Scientist: The target is a host attachment protein from Rhodobacterales, possibly just one domain of it: MKRMQKGAYALIADGARALLVENIGTALAPELAVIRREEQENPPSGAQGTDKPGRMPDPGQGQRSAVENTDWHQLAEDRFAAGIAEMLGKLAQKGAFREIILVAPPKTLAELREKMPGAVRDRVVAEINKDLTGMPLDKIGVRIKEILDEMSG

The starting binder is a nanobody: QVQLQESGGGLVQAGGSLRLSCAASGNISNIYRMGWYRQAPGKEREFVASIFSDGDTDYADSVKGRFTISRDNAKNTVYLQMNSLKPEDTAVYYCAVVIYTRGREITLTDYWGQGTQVTVSS

Structure prediction before any mutation:
Amino acid sequence: MKRMQKGAYALIADGARALLVENIGTALAPELAVIRREEQENPPSGAQGTDKPGRMPDPGQGQRSAVENTDWHQLAEDRFAAGIAEMLGKLAQKGAFREIILVAPPKTLAELREKMPGAVRDRVVAEINKDLTGMPLDKIGVRIKEILDEMSG
Amino acid sequence: QVQLQESGGGLVQAGGSLRLSCAASGNISNIYRMGWYRQAPGKEREFVASIFSDGDTDYADSVKGRFTISRDNAKNTVYLQMNSLKPEDTAVYYCAVVIYTRGREITLTDYWGQGTQVTVSS
């Protein structure tokens, strides 16, 4: 049965926000303490969809399609996920956690899986496909327990 | 502030035993866990063992079965009994204490001792 044991970490993230927590309670009565909170600084799309200096479009117009703005936004989310994966790798090497649960939307989970080092991957005990970043911390702990209980039957 | 005082290190022959102690003092009402880490020359600091405030323990695989962590809550002291010592156990051993603070969110603060040398000769 998968549970968030005492001392386990959880990463609660989406493409722009991440909250790293540790369960200092029990698996049955979780109590989450904040280890780290990260937010990406991502400028609005549109006027900043063009790249930094020297990135003018060809003569005529600076026109870029909505697909290009979407691709630029996706690159920013990719860099955010890479930074999180690197942070988790450093923490795993230092023995900061032995178990971690990943809680994020499917796209963010996929990016994290692709970028995390083996040391982190070996410590992942569950993945929860939900964006809980807007939820108060005490509710996050209860919600994770409920989801894990449902996954185990 | 929290102050940590390690003791019990020294030189011992392979196969021998040592007992490390770490006494915590200061603002220590909210200890979440206490533990031991070690750092050998040229290597990164690595986890050895921890004990939670409720008595649960955790060990690195390399020491499981040989080392035992225990705690005297009245004295806020953690002990590491090290048996069947090997030359690979040679390192500076650091005590660490993690304190929780309740506020809008629970936060954790780590405190570290100065370290005590353990040398295991063959």
């Amino acid at each position: 049965m998968k549970r968030m044991q005492k001392g386990a970490y959880a990463l609660i993230a989406d493409g722009a926000r991440a909250l790293l927590v540790e369960n200092i309670g029990t698996a049955l009565a979780p109590e989450l303490a904040v280890i780290r909170r990260e937010e990406q600084e991502n400028p609005p799309s549109g006027a900043q969809g063009t790249d930094k200096p020297g990135r003018m479009p060809d003569p005529g117009q600076g026109q870029r399609s909505a697909v290009e703005n979407t691709d630029w936004h996706q690159l920013a989310e990719d860099r955010f996920a890479a930074g999180i994966a690197e942070m988790l790798g450093k923490l795993a090497q230092k023995g900061a956690f032995r178990e971690i649960i990943l809680v994020a939307p499917p796209k963010t989970l996929a990016e994290l899986r692709e970028k995390m080092p083996g040391a982190v991957r070996d410590r992942v005990v569950a993945e929860i496909n939900k964006d809980l970043t807007g939820m108060p911390l005490d509710k996050i702990g209860v919600r994770i327990k409920e989801i894990l209980d449902e996954m185990s039957g | 502030q929290v102050q940590l005082q390690e003791s019990g290190g020294g030189l011992v022959q392979a196969g021998g035993s040592l007992r490390l102690s770490c006494a915590a003092s200061g603002n220590i009402s909210n200890i979440y866990r206490m533990g031991w880490y070690r750092q050998a020359p040229g290597k990164e600091r690595e986890f050895v063992a921890s004990i939670f405030s409720d008595g649960d323990t955790d060990y690195a695989d390399s020491v499981k079965g040989r080392f035992t962590i225990s705690r005297d809550n009245a004295k806020n002291t953690v002990y590491l009994q090290m048996n069947s010592l090997k030359p690979e156990d040679t390192a500076v051993y650091y005590c660490a204490v993690v304190i929780y603070t309740r506020g809008r969110e629970i936060t954790l603060t780590d405190y570290w001792g100065q370290g005590t040398q353990v040398t295991v000769s063959s």

How does it sit?

Colleague: Every structure and binding outcome here is a computational estimate, and none has been measured. Numbering runs sequentially along each chain.

The binder's CDR3 lies along a target strand. Its I106 makes a backbone hydrogen bond with target V34, and both I106 and L108 rest on target I24 and A33. In CDR1, Y32 contacts target E22 and I24, while R33 forms a salt bridge with E22. In CDR2, F52, D54 and D56 gather around target K6. Further salt bridges join binder D58, R102 and E105 to target R98, E31 and R37, respectively.

Scientist: Does the D54T+L108Y variant gain or lose affinity compared with the starting design?

Colleague: It is predicted to lose a great deal, and no reliable pose emerges. Binder D54 gives up the charge that pairs with target K6, and a bulky tyrosine replaces the leucine lying against target E22, I24 and A33. Either could be responsible, so neither is kept.

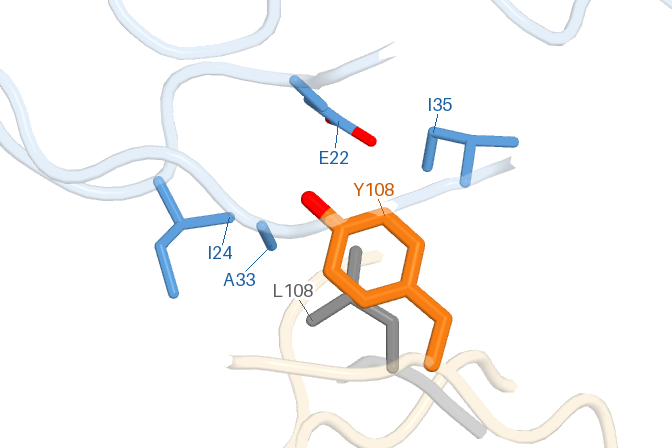
L108Y near target E22, I24, A33 and I35, with the old side chain gray, the new one orange and target residues blue. The close-ups each come from a single predicted structure, whose polar contacts are dashed; the discussion ignores those that don't recur across predictions.

Scientist: What's your verdict on I106W: a help, a hindrance or neither?

Colleague: A major hindrance in the prediction, again without a trustworthy pose. The binder's isoleucine fits against target I24, E31 and A33 while its backbone pairs with V34. Tryptophan is probably too large to fit there and preserve that pairing.

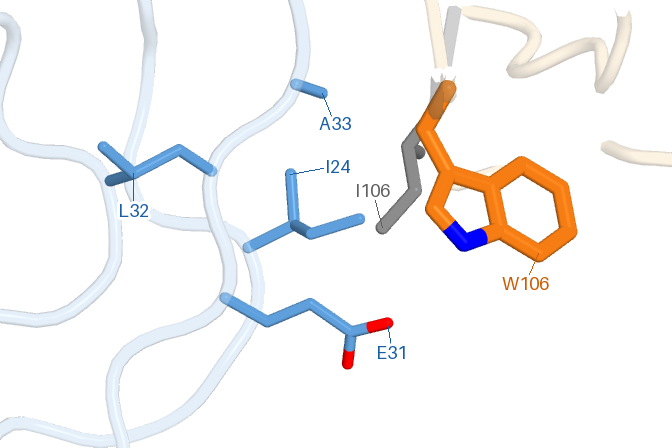
I106W beside target I24, E31, L32 and A33.

Scientist: Does D56E+Y59L improve or worsen binding?

Colleague: Neither; it is predicted to be neutral. The longer glutamate at binder position 56 keeps the salt bridge to target K6, though it packs less against it. Position 59 only grazes target R98 as either tyrosine or leucine. The starting design stays in place.

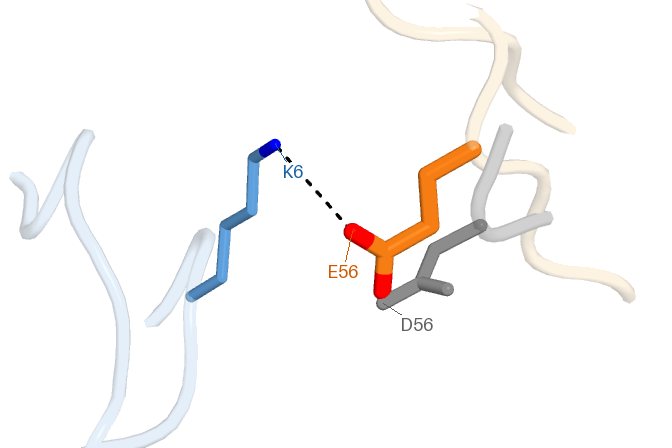
D56E and target K6.

Scientist: Does D58E+I106N weaken the interaction?

Colleague: Yes, the modelled interaction weakens. Binder E58 still pairs with target R98. N106 keeps the backbone bond to target V34 but loses isoleucine's packing on I24, E31 and A33, while binder Y100 comes to rest on A33. The lost packing may matter, but the two substitutions can't be separated.

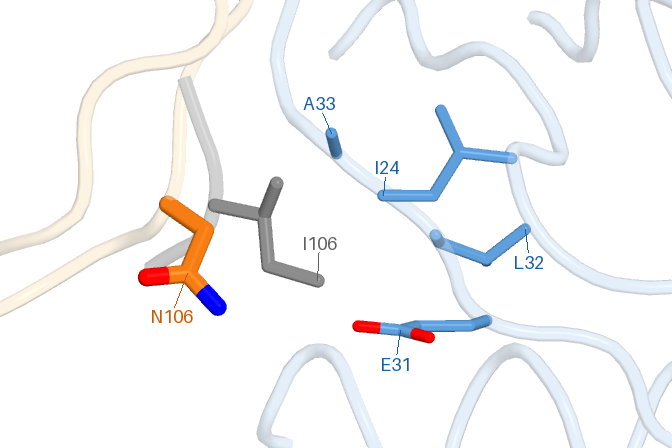
I106N with target I24, E31, L32 and A33.

Scientist: Is R33S+Y100D bad news for binding?

Colleague: Yes, predicted binding suffers badly, and the binder finds no convincing pose. Serine cannot reproduce the salt bridge from binder R33 to target E22. Binder Y100 has no steady contact to lose, but aspartate adds negative charge near an already acidic patch. Both could contribute.

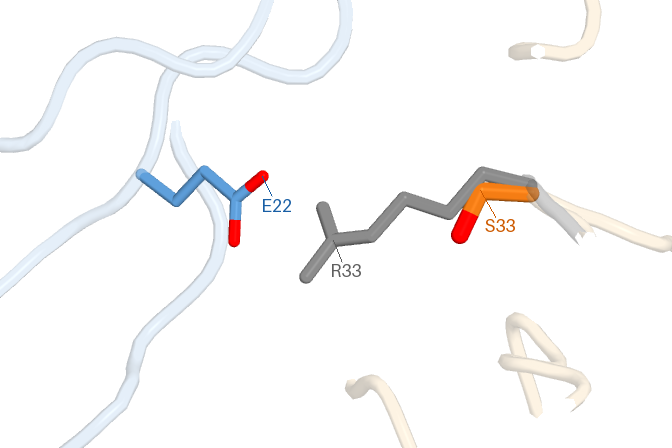
R33S near target E22, with the variant laid onto the earlier design's pose.

Scientist: Does Y100L improve recognition of the target?

Colleague: Yes, predicted recognition improves. The binder's tyrosine makes no lasting contact, and the leucine just brushes target I24. So light a touch hardly explains the gain, though a smaller hydrophobic side chain may sit more comfortably there. This becomes the best design so far, and the next substitutions build on it.

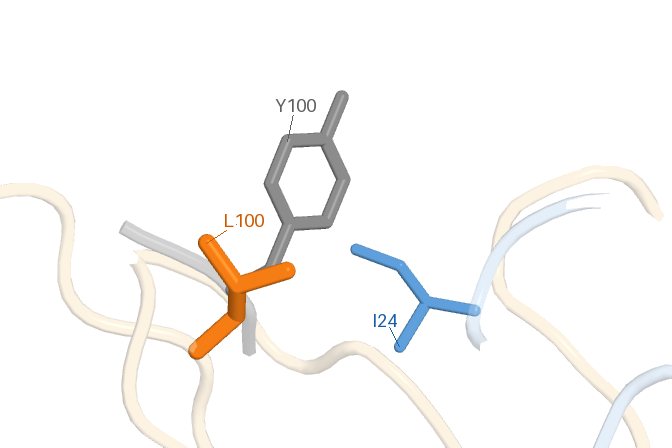
Y100L next to target I24.

Scientist: Does R33G gain or lose affinity against that design?

Colleague: It loses heavily in the prediction, with no dependable pose. This time binder R33 is changed alone. Its salt bridge to target E22 looks like an anchor, although glycine might also loosen the binder's own backbone.

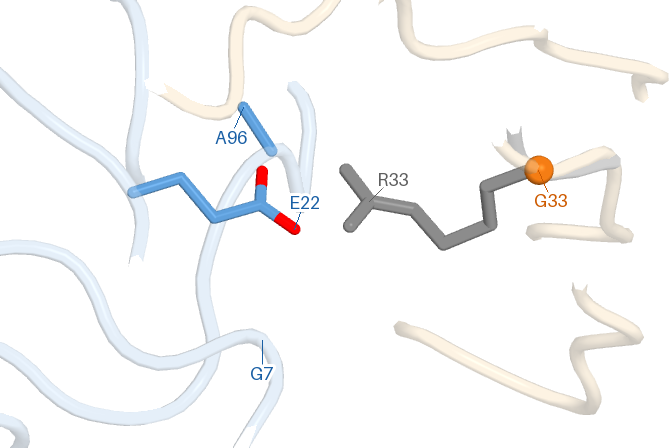
R33G near target G7, E22 and A96, with the variant laid onto the earlier design's pose.

Scientist: Is D54G a help, a hindrance or neither?

Colleague: A predicted hindrance. Binder D54 forms a salt bridge with target K6, whereas glycine makes no stable contact. That charge pair seems useful in this design, though removing it costs less than removing binder R33.

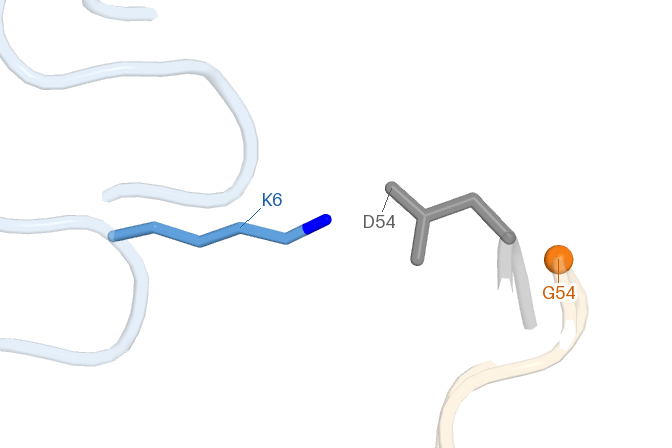
D54G and target K6.

Scientist: Can you tell me whether F52G+Y59V improves or worsens binding?

Colleague: It worsens predicted binding sharply. Binder F52 packs against target K6 and G7, and glycine leaves nothing in its place. V59 loses a faint contact with target R98. The binder's R33 and D56 salt bridges also disappear, as does its E105 packing on target V34, despite a new contact between binder F47 and target K94. The ring may support its charged neighbours, but this pair doesn't isolate it.

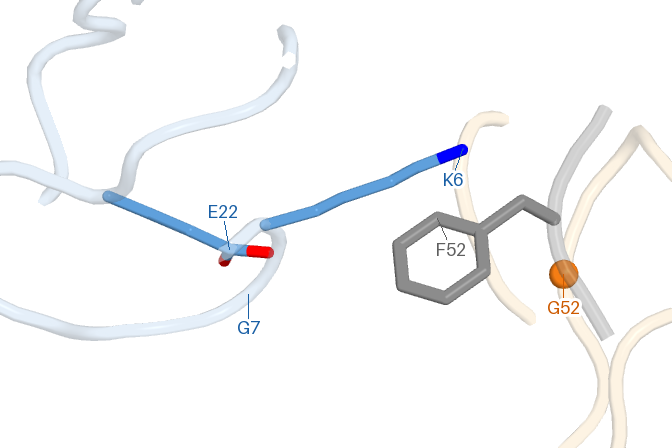
F52G with target K6, G7 and E22.

Scientist: Does F52Y+D110Y weaken the interaction?

Colleague: No, it is predicted to tighten. Binder Y52 keeps a ring against target K6. At position 110, an aspartate that scarcely reaches target K94 becomes a tyrosine that packs on target Y9 and I35 and hydrogen-bonds to Y9 and E22. Its ring suits the nonpolar surface, and its hydroxyl suits the polar groups alongside.

Binder W112 also gains contact with target A96, while binder Y32 loses its hydrogen bond to E22 and I106 its packing on E31. Y110 is a plausible source of the gain, but the substitutions arrive together, and both enter the best design so far.

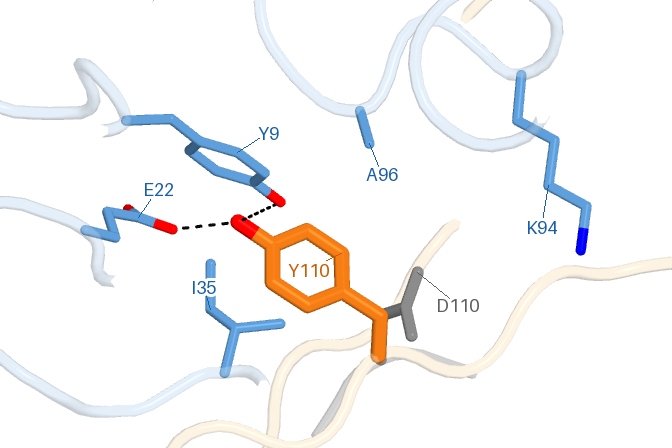
D110Y among target Y9, E22, I35, K94 and A96.

Scientist: Is T101S+I106P bad news?

Colleague: No, the prediction is neutral. Binder position 101 has no steady contact either way. P106 gives up target I24 but keeps the packing on A33 and the backbone bond to V34. Proline has no amide hydrogen, so that bond presumably uses its carbonyl. Binder L100 settles on I24, R102 pairs with target E31, and R45 makes a backbone bond with target Q93. With no net gain, the pair isn't kept.

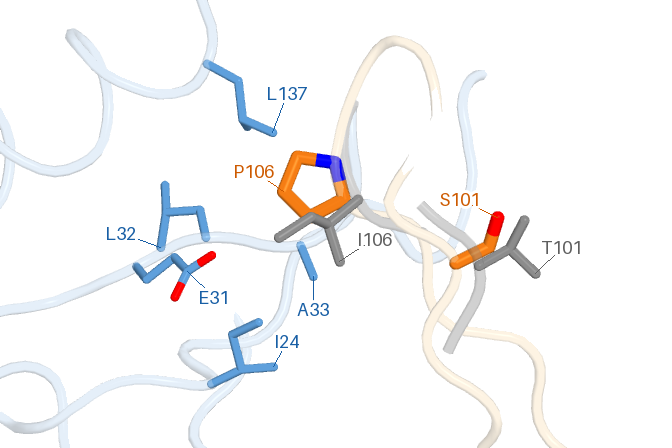
I106P and T101S, with target I24, E31, L32, A33 and L137.

Scientist: Does I106P+Y110W give better recognition?

Colleague: No, computed recognition is about the same. Binder P106 again holds target A33 and V34. W110 keeps a hydrogen bond to target Y9, loses the one to E22, and packs on A96 instead of Y9 and I35. Binder W112 loses A96, while R45 bonds to the backbone of target Q93. These exchanges seem to balance, and the best design so far stands.

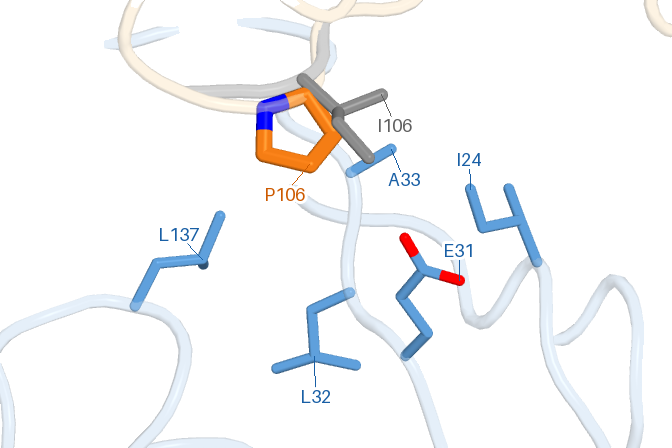
I106P beside target I24, E31, L32, A33 and L137.

Scientist: Does T107S+L108P gain or lose affinity?

Colleague: A large loss is predicted. Binder S107 gains a hydrogen bond to the backbone of target V34, but P108 loses leucine's backbone bond to V34 and its packing on E22 and I24, leaving contacts with A33 and I35. Binder Y110 slips off target Y9 and I35, and W112 off K94, although L100 meets I24. Proline's missing amide hydrogen could explain the broken strand pairing, but the serine's share is unknown.

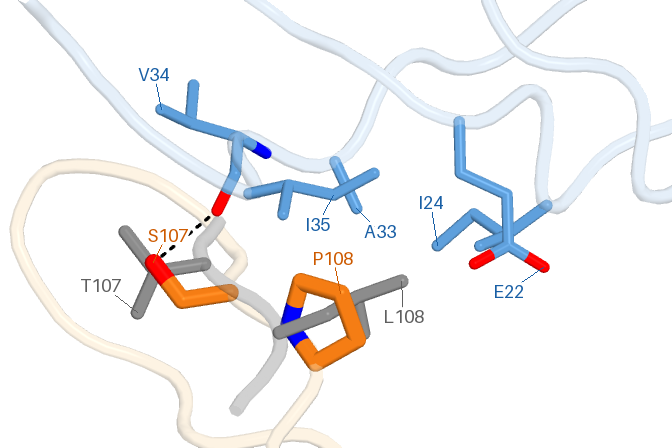
L108P and T107S along target E22, I24, A33, V34 and I35.

Scientist: And your verdict on S29F+I106P?

Colleague: A help, according to the prediction. Binder position 29 makes no steady target contact as serine or phenylalanine. P106 keeps target A33 and V34, binder L100 packs on target I24, and R102 pairs with target E31. The same changes appear in the neutral T101S+I106P variant, so the contacts don't explain the gain. Both substitutions join the best design so far.

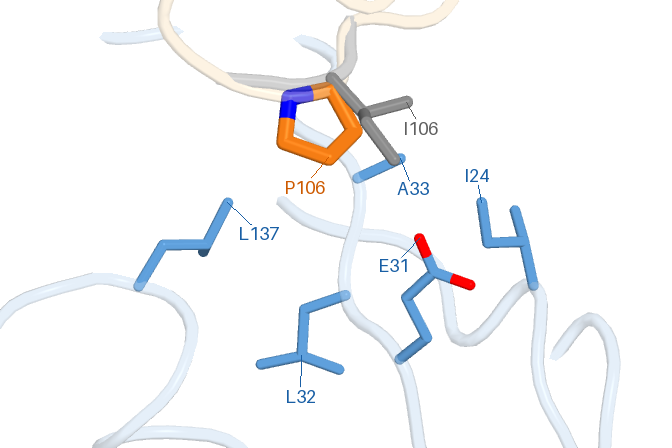
I106P with target I24, E31, L32, A33 and L137.

Scientist: Does E105T improve or worsen binding?

Colleague: Neither, as modelled. The binder's threonine still packs on target V34 but loses the salt bridge to R37. That bridge apparently adds little, perhaps because water competes for both charges. Nothing is gained, so E105 stays.

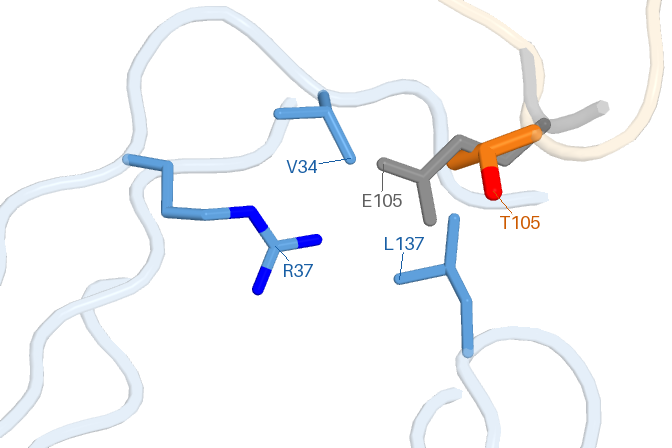
E105T near target V34, R37 and L137.

Scientist: Does R33Y+Y110K weaken the interaction?

Colleague: Yes, the predicted weakening is severe, and the pose shifts. Both binder positions lose their links to target E22. Y33 ends up skimming target R79, while K110 makes backbone bonds with target E39 and E41 and packs on Q40. Binder L108 loses target I35, and W112 loses K94 and A96. The new contacts evidently don't make up for the old ones, though the blame can't be divided.

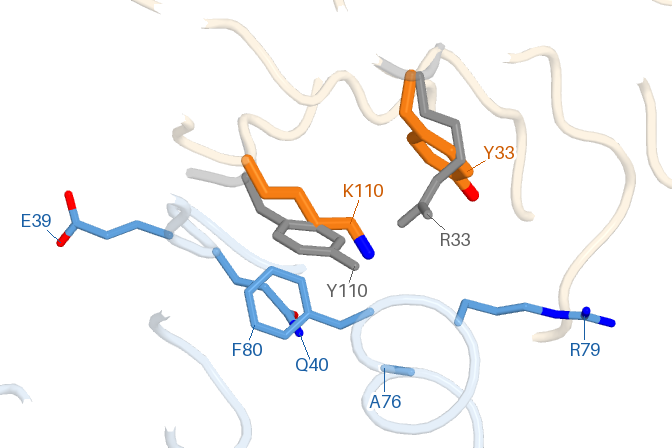
Y110K and R33Y with target E39, Q40, A76, R79 and F80, the old binder laid onto the new pose.

Scientist: Is L100I+P106N bad news for binding?

Colleague: No, predicted binding holds about level. Binder I100 touches target I24 more lightly. N106 trades packing on target A33 for a hydrogen bond to E31 and preserves the backbone bond to V34. Binder T107 gains packing on V34, while R102 loses its bridge to E31. Asparagine can therefore be tolerated at 106, which cautions against blaming it alone for D58E+I106N. This pair isn't carried forward.

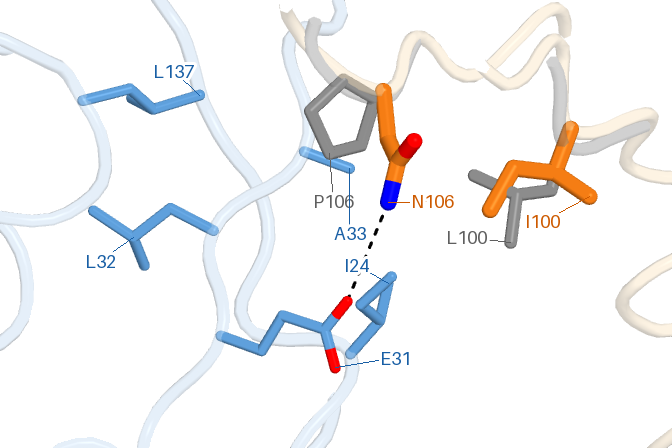
P106N and L100I, with target I24, E31, L32, A33 and L137.

Scientist: Does Y32K+L100Y improve recognition?

Colleague: No, predicted recognition worsens. Binder K32 still packs on target I24 but loses tyrosine's hydrogen bond to its backbone. Y100 contacts both I24 and A33, and binder T107 meets target V34, while R102 loses target E31. The decline fits the earlier preference for leucine over tyrosine at 100, though the lysine may contribute.

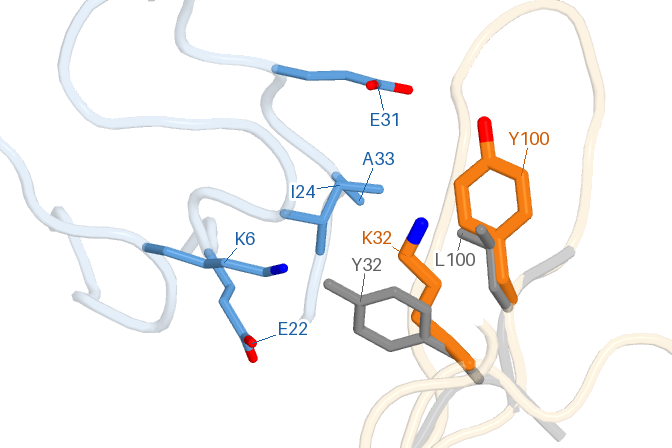
L100Y and Y32K near target K6, E22, I24, E31 and A33.

Scientist: Which design is best overall?

Colleague: The one carrying S29F+F52Y+Y100L+I106P+D110Y, which has a confidently modelled interface and is predicted to bind far better than the start: QVQLQESGGGLVQAGGSLRLSCAASGNIFNIYRMGWYRQAPGKEREFVASIYSDGDTDYADSVKGRFTISRDNAKNTVYLQMNSLKPEDTAVYYCAVVILTRGREPTLTYYWGQGTQVTVSS

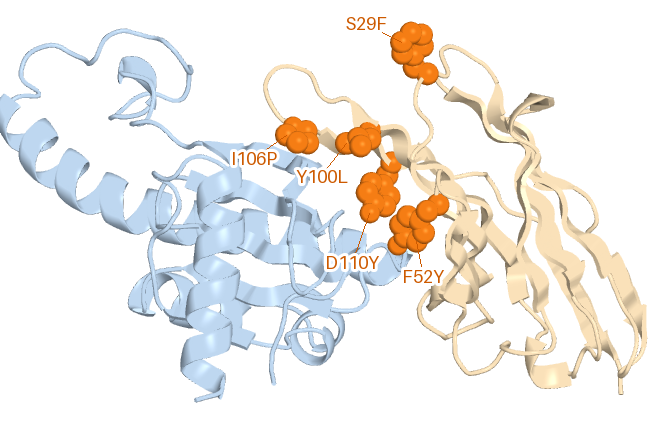
The whole final complex, with the target pale blue, the binder pale orange and side chains that differ from the start as orange spheres.

Scientist: So what does this target want from a binder?

Colleague: The predictions favor a CDR3 that pairs with the backbone of target V34 through binder positions 106 and 108. Leucine at 108 covers target E22, I24, A33 and I35. Position 106 can take isoleucine, proline or, in one setting, asparagine, and position 100 does better with leucine than tyrosine. An aromatic residue at 110 reaches target Y9, with tyrosine also bonding to E22.

Around that core, they favor binder R33 against target E22, Y32 against I24, and an aromatic ring at 52 with acidic neighbours around target K6. Binder D54 helps in an earlier design, though its bridge isn't among the final contacts. Binder D58 pairs with target R98, and the framework adds contacts, including E44 with target R123 and W112 with K94 and A96. The charge at binder 105 appears dispensable.

The clearest things to avoid are replacing binder R33 and putting tryptophan at 106. Tyrosine or proline at 108 and glycine at 52 also look risky, though each appears only alongside another substitution.